The target is a RelE/ParE family toxin of a type II toxin-antitoxin system from Hyphomonadaceae's neighbor genus Hyphobacterium. The site spanned two helices and the adjoining N-terminal strand.

Target sequence: MPRFRLSREAASDIEAIAHYTVEQWGDAQAIAYIDGLRATCEQIANHPELGVLIDGFEGKVRRFRSGHHVLHYRVRDGVMEIIAFRHKRSRKA

Starting binder, a 94-residue minibinder: NDDDDAEEEALAARLRAEIRRLIREFRRIAREGDSPEIRRRAREYADAVEEKFRDLLRAGIEVPVPWLRVFLRLVALLARTLERFIRRVRRRRR

Here is the predicted structure of the unmutated complex.
């Protein structure tokens, strides 16, 4: 089993990020960037406390920056789940 | 549950096999391409993809299926980019 899981939203985010990075930087750089996001997911799966707690006691959602994106994640039933990947400059509203 | 895990494992194996197939195709073009530019570009792609593919599998833990899907999609796009490059080089060398 993987050390972490992706929510449906996070899986969709990775696909969108891949598409965007191909358009901006080309295929080879997109591969490297996406693999960098995976490596960060491994890092925080090993050390979930590295992210900043943002929802307090109820959500226990943390965020951690990787390159141009911020990972939102939580630990649920002993398993780390990536909730979303947000662009660092997203206002998303 | 154990059945969902087995299905996910089988899907991951199929995705990895497809990635390996594309890497082998890059290696074939790197050896057999019509011109030095084609062979060099294919080698660059093969080297980069193999390096990242090994990183995907390095830890002895399985990579989530969505990552393998995205990786395969990116490698497939790279293959299409190589195909366009080959067509462009062939036109110029006529």
């Amino acid at each position: 089993m993987p050390r972490f899981r992706l929510s449906r939203e996070a899986a969709s985010d990775i696909e969108a990020i891949a598409h965007y990075t191909v358009e901006q930087w080309g295929d080879a750089q997109a591969i490297a960037y996406i693999d960098g996001l995976r490596a960060t997911c491994e890092q925080i799966a090993n050390h979930p406390e590295l992210g900043v707690l943002i929802d307090g006691f109820e959500g226990k959602v943390r965020r951690f920056r990787s390159g141009h994106h911020v990972l939102h994640y939580r630990v649920r039933d002993g398993v780390m789940e990536i909730i979303a990947f947000r662009h660092k400059r997203s206002r998303k509203a | 549950n154990d059945d969902d895990d087995a299905e996910e494992e089988a899907l991951a194996a199929r995705l990895r096999a497809e990635i390996r197939r594309l890497i082998r195709e890059f290696r074939r073009i790197a050896r057999e391409g019509d011109s030095p530019e084609i062979r060099r570009r294919a080698r660059e792609y093969a080297d980069a993809v193999e390096e990242k593919f090994r990183d995907l599998l390095r830890a002895g833990i399985e990579v989530p299926v969505p990552w393998l899907r995205v990786f395969l999609r990116l490698v497939a796009l790279l293959a299409r980019t190589l195909e366009r490059f080959i067509r462009r080089v062939r036109r110029r060398r006529r």

All structures and binding effects described here were computed, not measured. Each substitution was made in the reference, the best binder up to that point.

## Variant L74Q

L74Q greatly decreased the binder's predicted affinity. In binder helix 3, L74 had lain against target A18, A30, I31 and I34. The variant could not be placed confidently, probably because this nonpolar patch suits a polar amide poorly.

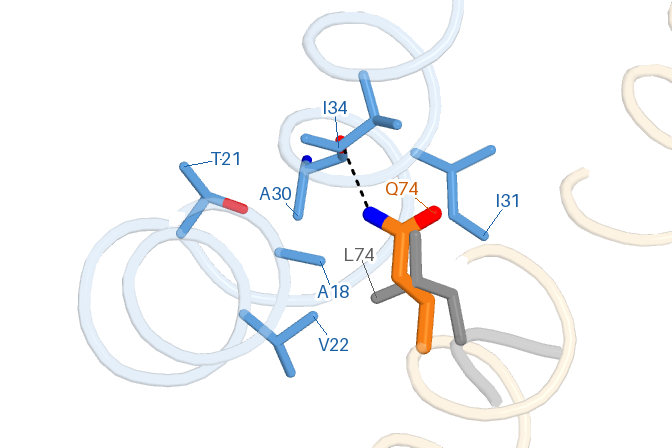
Binder L74Q near target A18, A30, I31 and I34, with the old side chain gray, the new one orange and target residues blue. Only one of the repeated predictions is pictured each time, with dashes for its possible hydrogen bonds; only those that persist from model to model count as bonds in the text.

## Variant V70K

In silico, V70K lowered affinity sharply. V70, in helix 3, had contacted target I14 and E15. No reliable pose emerged; burying a charge beside I14 may have outweighed any attraction to E15.

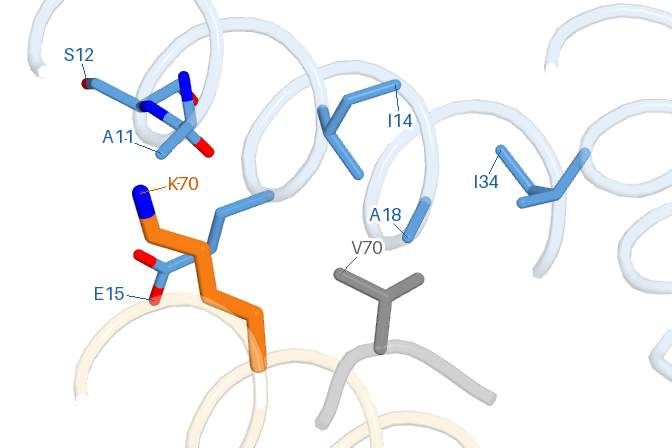
Binder V70K with target I14 and E15.

## Variant R73V

In the modelled complex, R73V bound less favorably than the reference. R73, also in helix 3, had formed a salt bridge with target E15. The new pose was uncertain, but valine may be too short to offer a replacement contact.

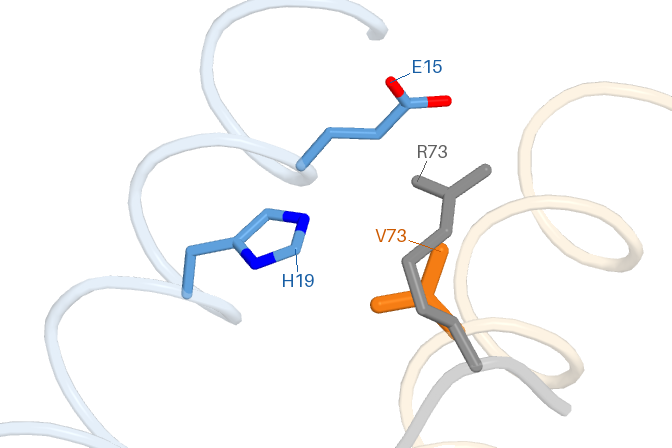
Binder R73V with target E15 and H19.

## Variant L74I

L74I was a large predicted loss, with no dependable pose. Isoleucine is as hydrophobic as leucine but branches nearer the backbone, which suggests that the patch around target A18 and I34 selects for shape as well.

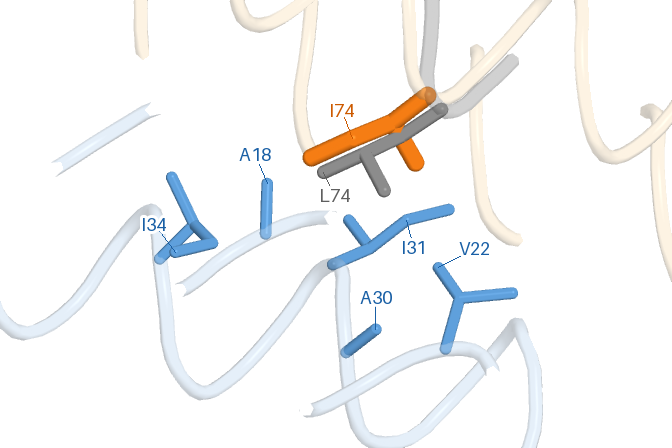
Binder L74I with target A18, A30, I31 and I34.

## Variant L56D

Variant L56D lost predicted affinity. L56, in helix 2, had rested against target R38, and the variant's placement was unresolved. Aspartate could pair with arginine, but it removes nonpolar surface and adds negative charge near target D35.

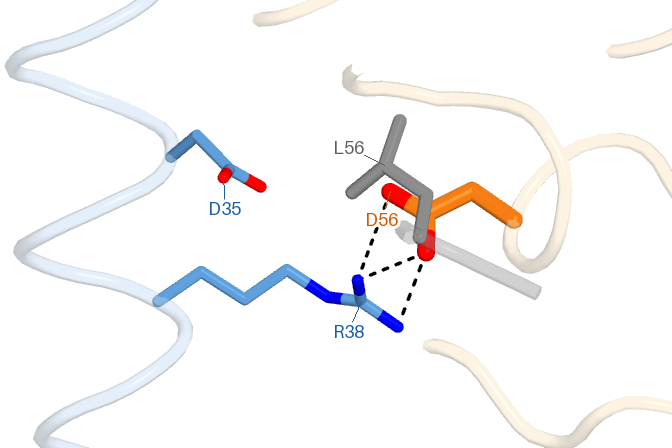
Binder L56D with target D35 and R38.

## Variant R73F

The computed effect of R73F was to strengthen binding, and it became the reference. F73 traded the salt bridge to target E15 for contact with H19, while binder R69 took over pairing with E15. The ring probably supplied a broad contact that valine could not.

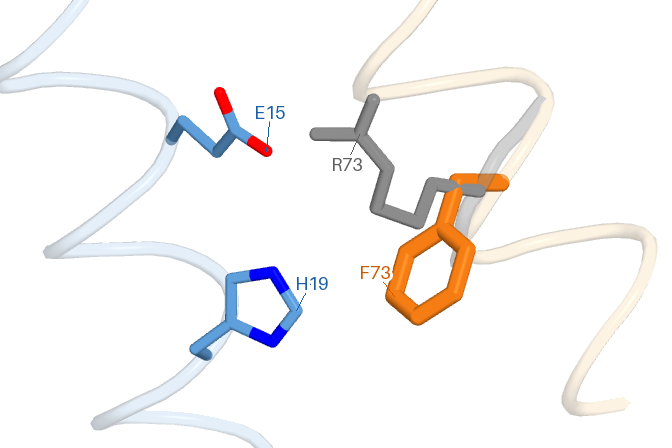
Binder R73F with target E15 and H19.

## Variant E62P

E62P decreased the binder's predicted affinity. E62, in the loop before helix 3, had made a backbone hydrogen bond with target R3; P62 contacted M1 instead. Proline lacks an amide hydrogen and restricts the backbone, either of which could disrupt such pairing.

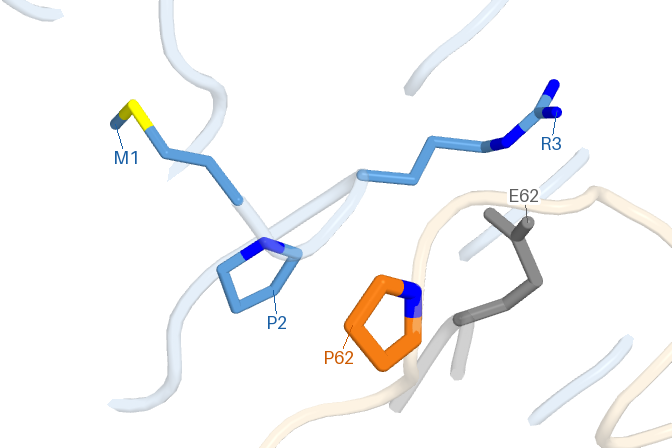
Binder E62P with target M1, P2 and R3.

## Variant S35A

In silico, S35A raised affinity markedly, and it was carried forward. Neither serine nor alanine at this binder loop position touched the target steadily. Elsewhere, binder K52 gained contact with target I31, A32 and D35, while V63 and P64 lost contacts. These shifts did not explain the gain, which may reflect the binder's own conformation.

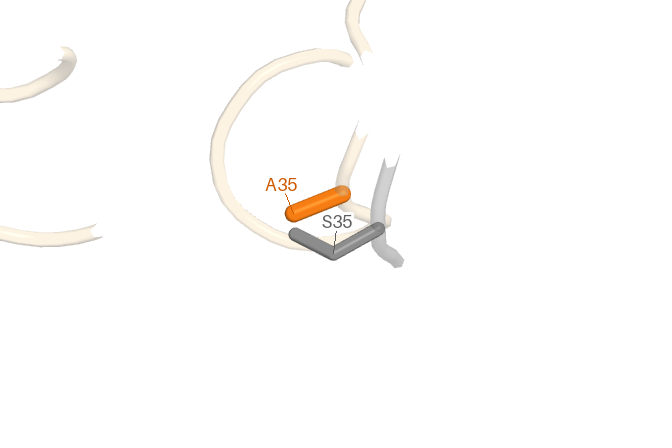
Binder S35A, with the old binder laid onto the new pose and no target residue close enough to draw.

## Variant A59G

The modelled A59G variant bound far less favorably than the reference. Loop residue A59 had touched target F4, whereas glycine made no steady contact. The backbone hydrogen bonds from binder G60 and E62 to F4 also disappeared, suggesting that glycine loosened the loop.

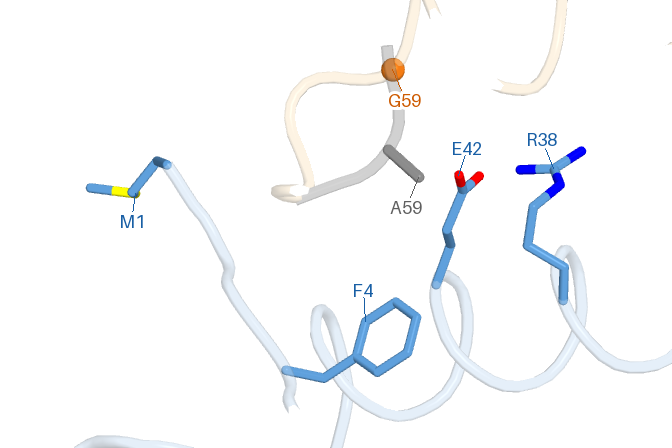
Binder A59G with target F4, R38 and E42.

## Variant L56F

L56F was a large loss for predicted binding. Phenylalanine kept leucine's contact with target R38, but binder K52 left I31 and A32 and formed a salt bridge with D35. The bulkier ring may have shifted helix 2.

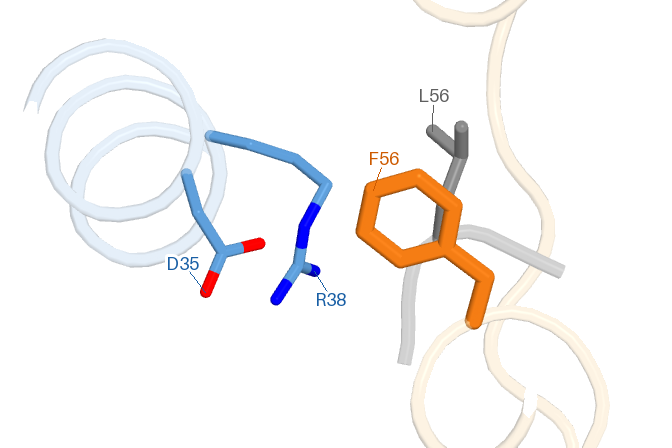
Binder L56F with target D35 and R38.

## Variant L56I

Variant L56I showed a steep drop in predicted affinity. Contact with target R38 again persisted, but binder G60 and E62 lost their backbone bonds to F4, and W67 lost contact with C41. Leucine's particular shape may help seat the neighboring loop.

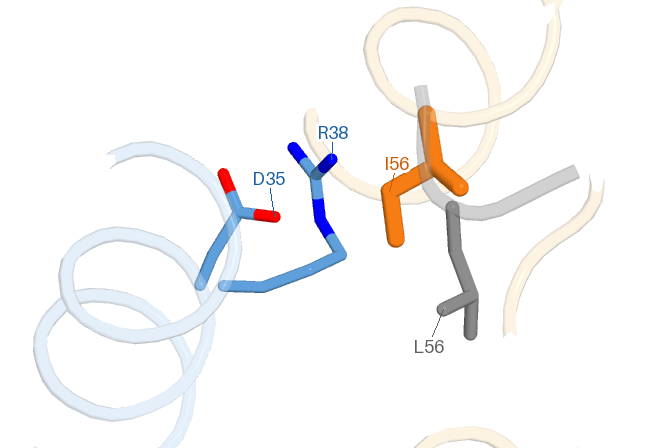
Binder L56I with target D35 and R38.

## Variant V75I

The computed effect of V75I was to weaken binding greatly. V75, in helix 3, had only grazed target I31, and isoleucine made no lasting contact. Binder G60 and I61 lost their interactions with target F4, so the added bulk probably acted indirectly.

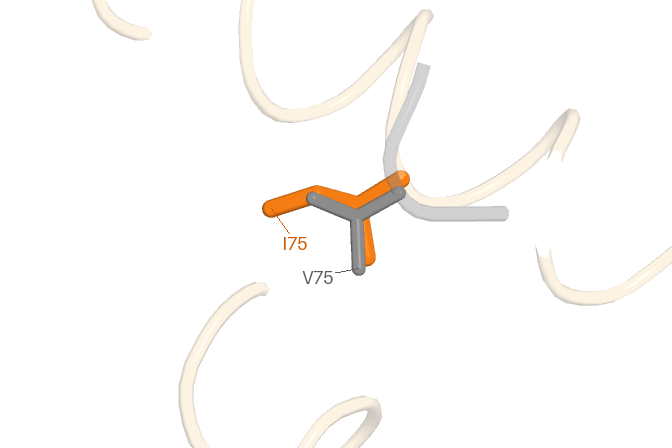
Binder V75I, with no target residue close enough to draw.

## Variant L77H

L77H increased the binder's predicted affinity and joined the reference. In helix 3, histidine retained leucine's contact with target V22 and also reached D27, forming a hydrogen bond. A polar ring plausibly suits this border between nonpolar and acidic surface. Binder K52 also gained a salt bridge with target D35, although the R69 bridge to target E15 was lost.

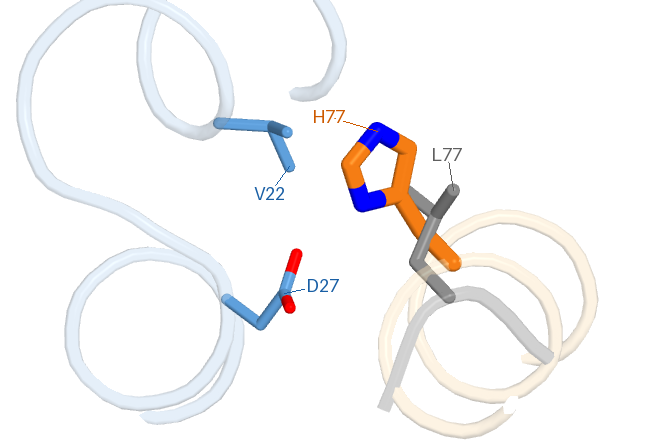
Binder L77H with target V22 and D27.

## Variant K52Y

In silico, K52Y lowered affinity substantially. Tyrosine at this helix 2 position touched target I31, A32 and D35 but could not keep lysine's salt bridge with D35. Binder G60 and I61 also lost their hold on target F4. The wider contact apparently did not offset these losses.

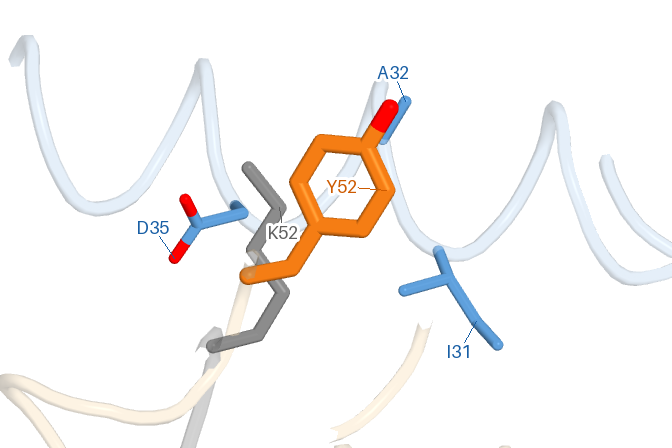
Binder K52Y with target I31, A32 and D35.

## Variant F71E

In the modelled complex, F71E bound less favorably than the reference. F71, in helix 3, had brushed target I31, and glutamate only brushed I34. A charge beside these nonpolar residues was probably costly, and binder G60 and I61 again lost contact with target F4.

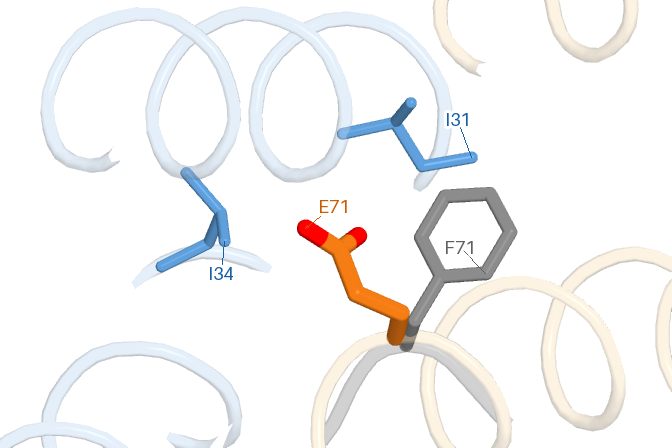
Binder F71E with target I31 and I34.

## Variant L56F with H77

L56F, now made in the reference carrying H77, was a large predicted loss. The ring contacted target D35 as well as R38, but binder I61 left F4 and R38, and G60 lost its backbone bond to F4. Extra bulk here seemed to unseat the loop.

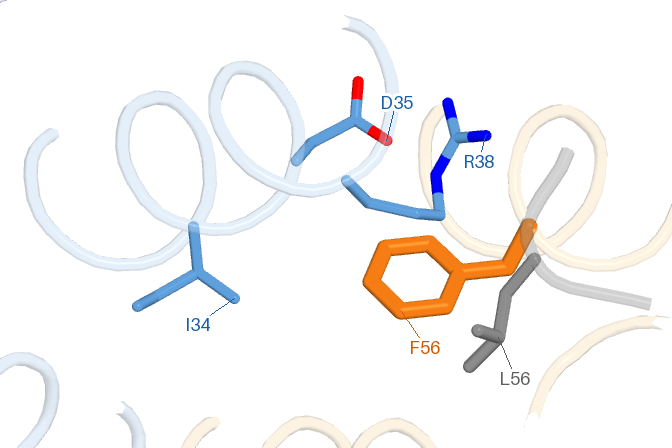
Binder L56F with target I34, D35 and R38.

## Variant E62D

Variant E62D lost predicted affinity. E62 had lain against target R5 and V79. Aspartate kept the backbone bond to F4 and formed salt bridges with R3 and R5, but no longer reached V79. Binder V63 lost contact with R5, and H77 lost its packing against D27. Exposed salt bridges may have been worth less than these contacts.

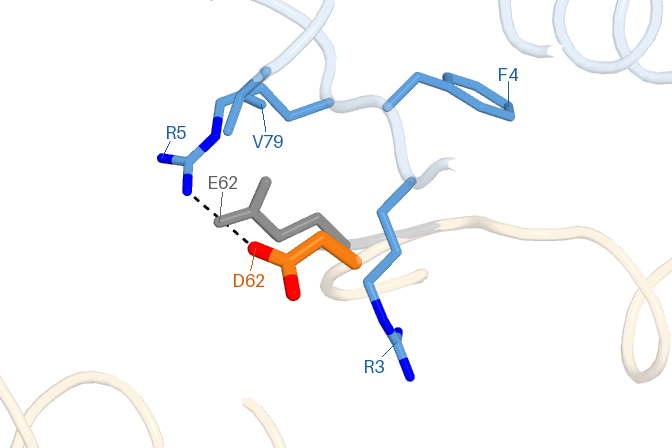
Binder E62D with target R3, F4, R5 and V79.

## Final design

The best design combined R73F, S35A and L77H. It had a confidently modelled interface and was predicted to bind far better than the starting binder.

Final sequence: NDDDDAEEEALAARLRAEIRRLIREFRRIAREGDAPEIRRRAREYADAVEEKFRDLLRAGIEVPVPWLRVFLFLVAHLARTLERFIRRVRRRRR

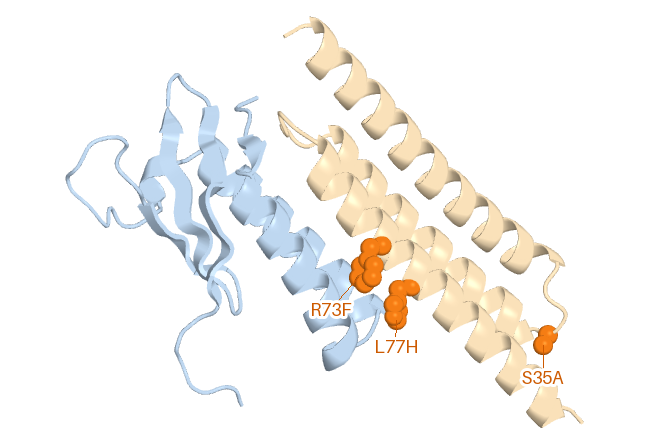
The final complex, with the target pale blue, the binder pale orange and side chains that differ from the start shown as orange spheres.

## What the predictions favor

The predictions favor a nonpolar core on binder helix 3, with L74 against target A18, A30, I31 and I34, and V70 against I14, E15 and I34. Binder W67 filled the region around target F4, L6, I14, C41 and F85, although it was never varied. Toward the edge, the models prefer an aromatic ring at binder position 73 beside target H19, and histidine at 77 for a hydrogen bond to target D27.

They also favor backbone pairing of binder G60 and E62 with target F4, alanine at 59 and glutamate at 62. Helix 2 did best with lysine at 52 facing target D35 and leucine at 56 against R38. Away from the interface, alanine was preferred to serine at binder position 35.

The changes to avoid are polar or charged side chains at binder positions 70, 71 and 74, and glycine at 59 or proline at 62. Even conservative substitutions at 56, 74 and 75 carried large predicted costs, and extra contacts at one position often came with a loosened loop beside target F4.